A nanobody against a cold-shock protein

Picture an arginine, long and positively charged, standing among the alanines of a short helix. It belongs to our target, a cold-shock protein from Dermacoccaceae.

Here is the target: MTHHTQASVHRFDEAAFTGELITDAGRVLPFDADAFARSGLRTLRVGQRLNVDHGPDGIRRLWIEGIGTGQQIR

And here is the starting nanobody: EVQLVESGGGLVQPGGSLRLSCVGSGRISSSIFMGWYRQAPGQEPEFLARILSDGLTFYADSVKGRFTISRDLAKSTVYLQMDYLKPEDTAVYYCNALSRSGPRAAWGQGTQVTVSS

Predicted structure:
């Protein structure tokens, strides 16, 4: 079961590349370094807006609206 | 505790090329990613490129088309090929790696690249 939403970066650990997103509904969603690395994003800042796919196991994908992941993925 | 060692820096004329190497003490295929950053004096560190464990690559817009990240898994080495170098590319270049098992990214000590006009 996957839920698509928008969220803001709530916390980002620049040494571990992990953090938390907060949805517009106020739900806090942690993400790991693998999810960050696959986003293609260079870094994250608190307050940055992201699109999020999440499920029971946590965040599956995060990305910036209107910005690709650097390369087209099929 | 992963150790990374950069090499290949030096002095080069504008328009020239350099290839940087980053040798890791462990298997780099078990890393979530490896990447390259640079820092000029008085500046914040700048992301340049990243390569993931499956080979997917990402580049900063400032270097796209001029820099190429690659790797040799057998040698536990990541490379940064830098072409068409400009004076503004002058910086200390660092590699990093994030292991699946480690809590923090490992960083090398850096290699100086100087592009003199």
């Amino acid at each position: 079961m996957t839920h698509h939403t928008q969220a803001s970066v709530h916390r980002f650990d620049e040494a571990a590349f992990t953090g938390e997103l907060i949805t517009d509904a106020g739900r806090v969603l942690p993400f790991d370094a693998d999810a960050f690395a696959r986003s293609g994003l260079r870094t994250l800042r608190v307050g940055q807006r992201l699109n999020v796919d999440h499920g029971p196991d946590g965040i599956r994908r995060l990305w910036i609206e209107g910005i690709g992941t650097g390369q087209q993925i099929r | 505790e992963v150790q990374l060692v950069e090499s290949g820096g030096g002095l080069v004329q504008p328009g020239g090329s350099l290839r940087l190497s980053c040798v890791g003490s462990g298997r780099i295929s078990s890393s979530i990613f490896m990447g390259w950053y640079r820092q000029a004096p008085g500046q914040e560190p700048e992301f340049l490129a990243r390569i993931l464990s499956d080979g997917l690559t990402f580049y900063a817009d400032s270097v796209k088309g001029r820099f190429t990240i690659s790797r040799d898994l057998a040698k536990s080495t990541v490379y940064l090929q830098m072409d068409y170098l400009k004076p503004e590319d002058t910086a200390v270049y660092y590699c990093n790696a994030l292991s699946r098992s480690g809590p923090r990214a490992a960083w090398g000590q850096g290699t100086q690249v100087t592009v003199s006009s």

Every structure and outcome that follows comes from computer prediction, with no assay behind it. Numbering is sequential along each chain, without an antibody scheme. Substitutions are always in the binder, and each trial builds on the best design so far.

Trial 1. We begin with L52Y, in CDR2. The starting design has no reliable position on the target, so we cannot say what L52 touches. With this substitution, the binder is predicted to bind less tightly. Its placement stays uncertain, leaving no contacts to explain the loss, and we keep leucine.

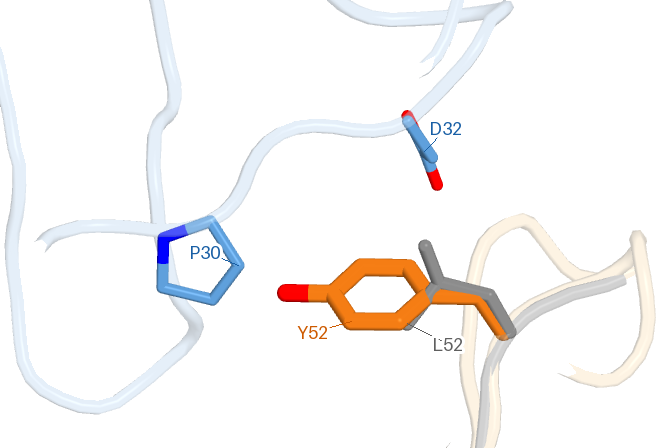
L52Y near target P30 and D32, with the old binder laid onto the new pose; in close-ups the old side chain is gray, the new one orange and the target's residues blue. Each close-up shows one of several predicted models, with close polar atoms joined by dashes; the discussion ignores those that don't recur across predictions.

Trial 2. F33L+R104T trades an aromatic ring in CDR1 for leucine and removes a charge from CDR3. Neither original residue has a known partner. This binder is a weaker predicted hit than the best design so far. It too lacks a dependable pose, so the cause is unclear, and we drop it.

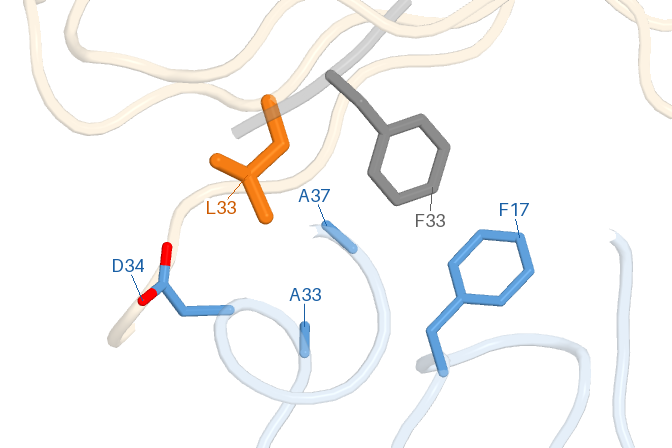
F33L beside target F17, A33, D34 and A37.

Trial 3. F33L+D54N+R100Y alters all three loops, again at residues with no established contacts. The model suggests that this variant binds less strongly, and we discard it. No trustworthy interface emerges. F33L is shared with the previous trial, but always in company, so we cannot blame it alone.

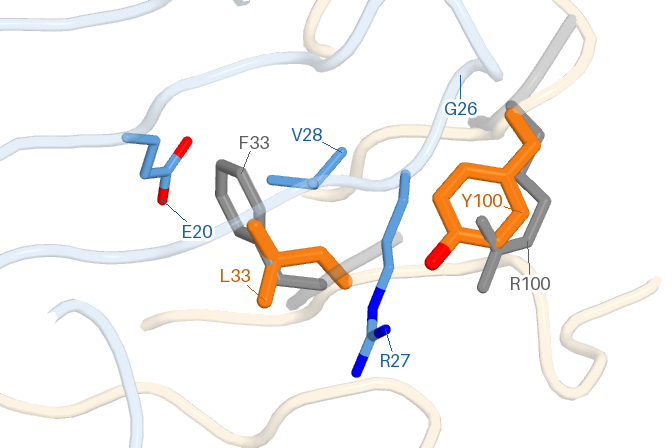
F33L+R100Y with target E20, G26, R27 and V28, the old binder laid onto the new pose.

Trial 4. F58N+R100K puts a small amide in CDR2 and swaps one positive side chain for another in CDR3. The old residues' partners are unknown. The computed verdict is no gain, no loss, so we stay put. A tie between two uncertainly placed binders says little about either position.

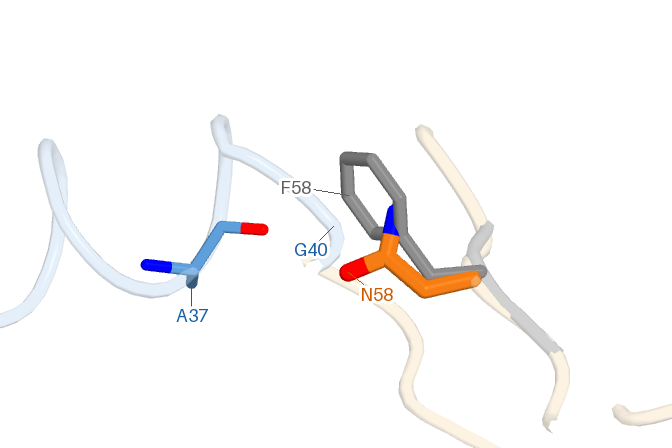
F58N near target A37 and G40, with the old binder laid onto the new pose.

Trial 5. F33I+P103I+R104G removes the CDR1 ring and loosens the CDR3 backbone, still with no contacts to guide us. Note that this is expected to weaken the complex, so we leave it behind. Extra flexibility could be costly, but without a credible pose that is only a guess.

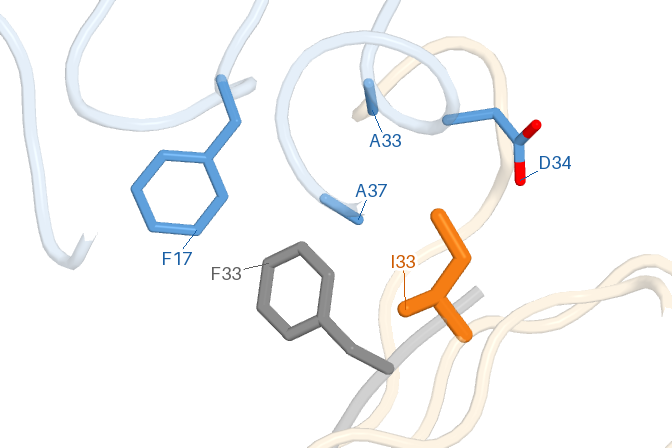
F33I beside target F17, A33, D34 and A37.

Trial 6. S53D+L98Y adds a negative charge to CDR2 and a ring to CDR3, replacing residues with no assigned partners. With this pair, the modelled binding is less tight. The pose remains unresolved and offers no explanation. The starting design stands.

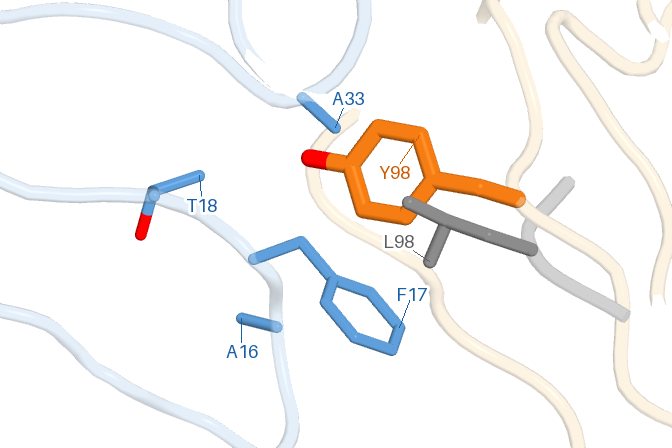
L98Y near target A16, F17, T18 and A33.

Trial 7. T57V+Y59F removes two hydroxyls from CDR2, at residues whose contacts are likewise unknown. This binder is a stronger predicted hit and becomes the best design so far. We now have a credible pose: V57 forms a backbone-to-backbone hydrogen bond with target Q71 and rests against target I73, while F59 makes no steady contact. Valine plausibly suits that greasy neighbor, but we cannot divide the credit.

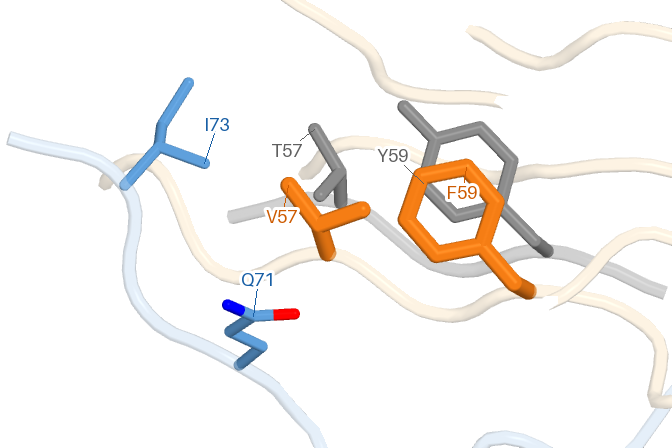
T57V+Y59F with target Q71 and I73.

Trial 8. F58W enlarges a ring that lies against target R38, G40, G68, T69 and G70. In the model, this variant binds more strongly, and we carry it forward. Tryptophan keeps those neighbors, reaches target S39 and I67, and hydrogen-bonds to the backbone of R38. Binder L56 also shifts its contact from target Q71 to R38. This substitution comes alone, so it earns the credit. Glycines leave backbone exposed, which probably suits a broad, flat ring with an NH to donate.

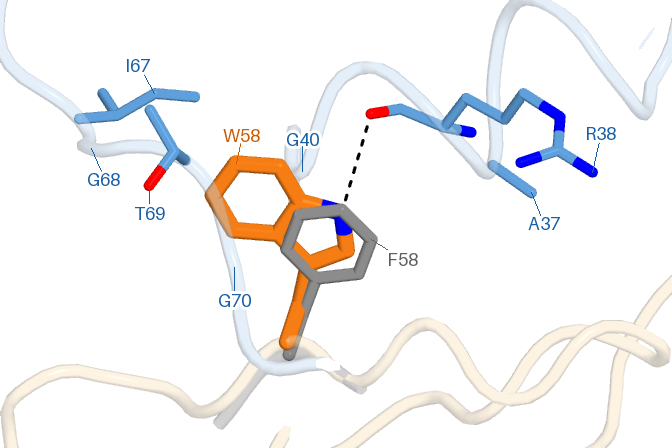
F58W among target A37, R38, G40 and I67 through G70.

Trial 9. Now take F33W+L52R. Binder F33 touches target F17 and A37, and binder L52 touches target A37 and R38. This one is a drop, with far worse predicted binding, and the pose becomes unreliable. Tryptophan may crowd the helix, or the new arginine may be repelled by target R38; either could be enough.

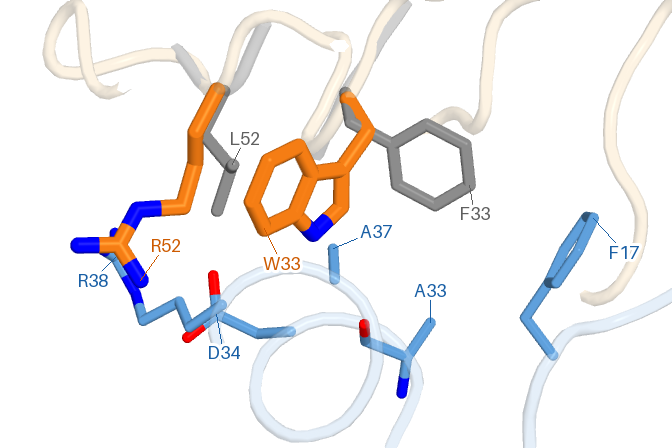
F33W+L52R laid onto the earlier design's pose, with target F17, A33, D34, A37 and R38.

Trial 10. S31F+I51V changes a CDR1 serine with no steady partner and a CDR2 isoleucine that meets target I73. The pair is expected to strengthen the complex, so we keep both. Yet F31 finds no steady partner either, and V51 still meets I73. The contacts do not explain this gain.

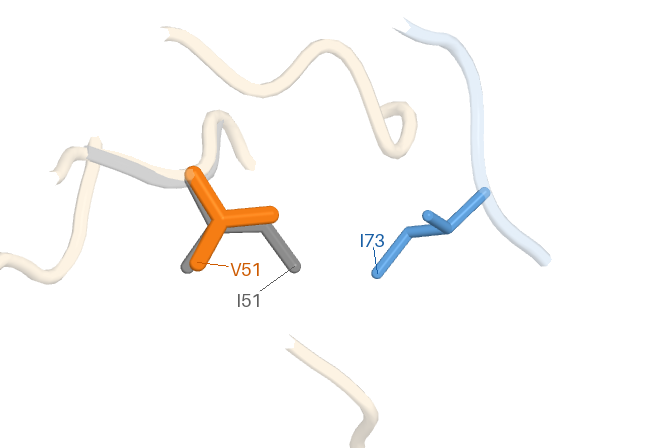
I51V beside target I73.

Trial 11. V57T+W58N+F59H makes a stretch of CDR2 more polar. Going in, V57 holds target Q71 and I73, W58 spans the glycine-rich patch, and F59 now touches Q71. With these substitutions, the binder is predicted to bind far less tightly, and we reject them. T57 keeps valine's contacts and adds a hydrogen bond to Q71's backbone, but N58 touches only target G40, H59 has no steady partner, and binder R71 leaves target I73. Losing tryptophan's coverage is the likeliest cause, though it is not isolated.

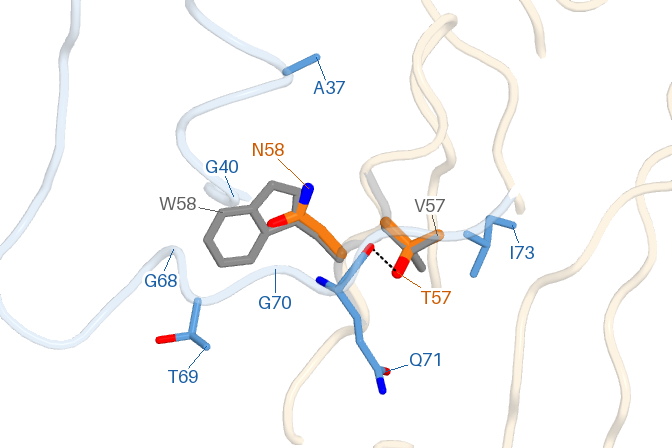
W58N and V57T with target A37, G40, G68 through Q71, and I73.

Trial 12. V57T+R104E revisits the valine beside target Q71 and I73, and reverses the charge of a residue touching target A15. This binder is a comparable predicted hit, so the best design so far stays. T57 keeps the backbone bond but loses I73, and E104 still touches A15. Unless the effects cancel, both positions have some latitude, which points to position 58 or 59 for the previous loss.

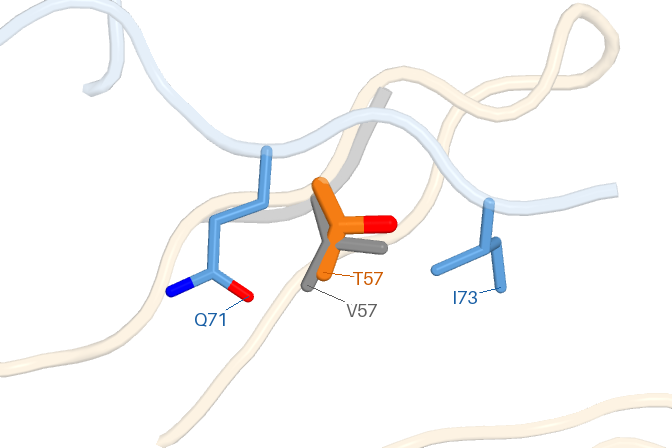
V57T beside target Q71 and I73.

Trial 13. Consider R50L+G55Q. Binder R50 lies against target F36 and A37 and hydrogen-bonds to the backbone of target L41, while G55 pairs backbones with target I73. The calculation suggests much weaker binding, with no dependable pose, and we set it aside. Leucine cannot make arginine's side-chain hydrogen bond, and glutamine may strain a loop shaped around glycine.

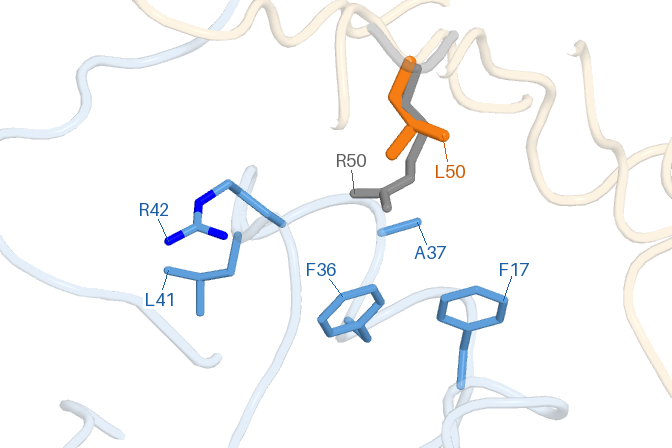
R50L laid onto the earlier design's pose, with target F17, F36, A37, L41 and R42.

Trial 14. L56S+W58F shrinks two side chains that both contact target R38 and G70, with W58 also bonding to R38's backbone. This variant is another drop: predicted binding is far worse, and the pose dissolves into uncertainty. Phenylalanine supported a pose in trial 7, so losing leucine's nonpolar surface probably adds to the cost of losing tryptophan.

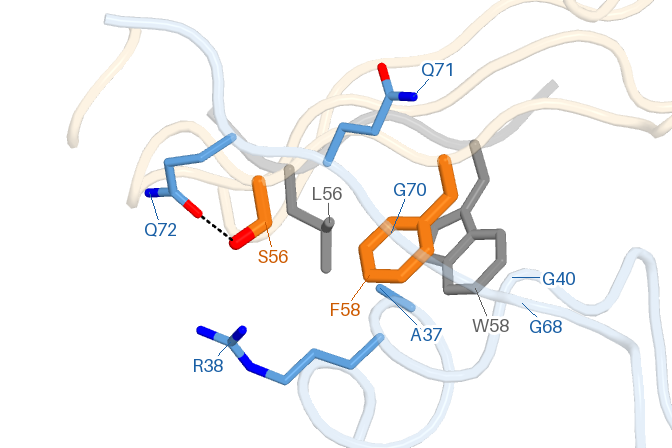
L56S+W58F with target A37, R38, G40, G68, G70, Q71 and Q72.

Trial 15. Next comes I32F+L98M+P103N. Binder I32 touches target A33 and D34, L98 touches target F17, and P103 only grazes target A15 and A16. Together these are expected to strengthen the complex, and we adopt them. F32 keeps the same neighbors, M98 meets A16 instead of F17, and N103 just brushes A16. The ring may cover the helix better, but the contacts single out no cause.

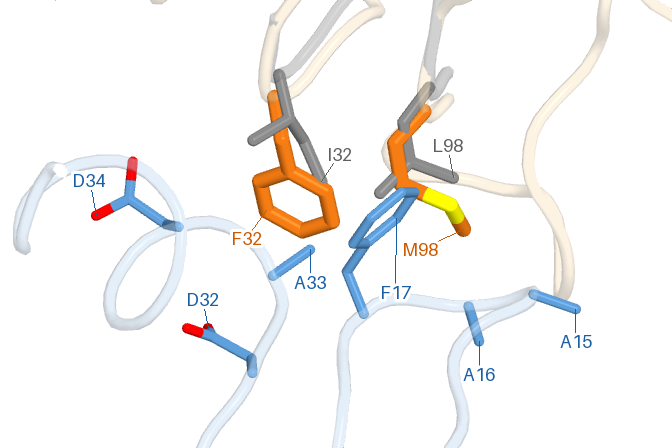
I32F and L98M with target A15 through F17 and D32 through D34.

Trial 16. F32L+G55M+R104T changes the ring on target A33 and D34, the glycine paired with target I73, and the arginine beside target A15. With this set, the modelled binding is far less tight, so we decline it. L32 has no steady contact. M55 keeps the backbone bond and leans on I73, T104 retains A15, and binder F33 gains target A33. But binder R50, V51 and L56 lose target F36, I73 and R38, respectively. Perhaps methionine displaces CDR2 while leucine gives up the helix.

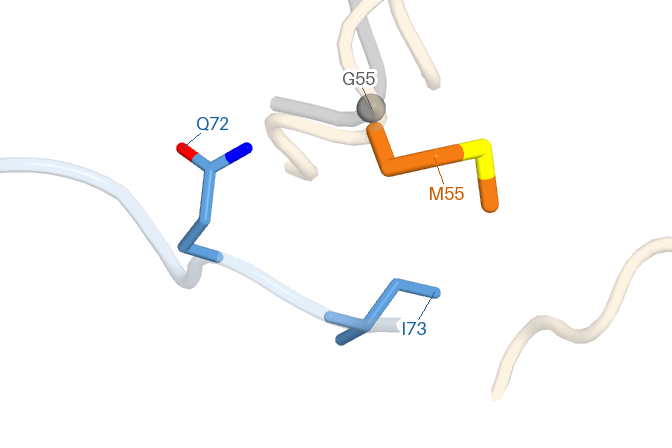
G55M beside target Q72 and I73.

The overall best is the design from trial 15, carrying S31F+I32F+I51V+T57V+F58W+Y59F+L98M+P103N. Its predicted binding is far better than the start's, and its modelled interface is confident.

Here is its sequence: EVQLVESGGGLVQPGGSLRLSCVGSGRISSFFFMGWYRQAPGQEPEFLARVLSDGLVWFADSVKGRFTISRDLAKSTVYLQMDYLKPEDTAVYYCNAMSRSGNRAAWGQGTQVTVSS

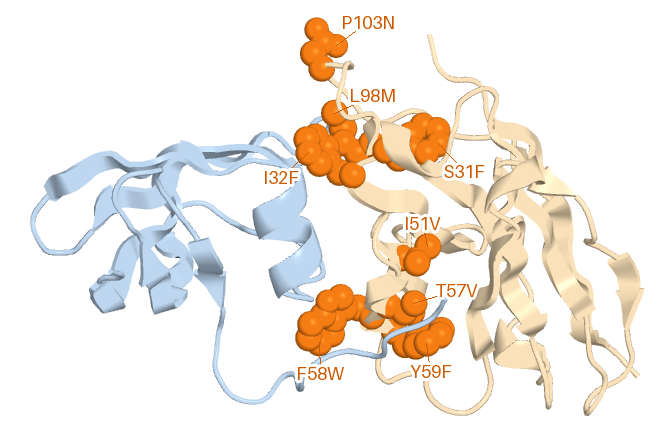
The whole final complex, with the target pale blue, the binder pale orange and side chains that differ from the start as orange spheres.

So what does this target want? The predictions favor a CDR2 that gathers around target R38: L52 and L56 against its side chain, D54 in a salt bridge, and W58 bonded to its backbone while covering the nearby glycines. That tryptophan is the only gain traced to a single substitution.

They also favor backbone pairing with the target's tail, through binder G55 to I73 and V57 to Q71, where threonine seems tolerable too. Binder V51 offers I73 a nonpolar neighbor, and framework R71 bonds to the backbone of target R74. Along the helix, the favored binder has phenylalanines at 32 and 33 and an arginine at 50 that reaches target L41's backbone. CDR3 meets target A15 through F17, with no clear charge preference at binder position 104.

The predictions discourage shrinking binder positions 32, 56 or 58, replacing F33 or R50, adding a side chain at 55, or placing a positive charge at 52. Those warnings rest mostly on combined substitutions, and whether any of these designs really binds remains unknown.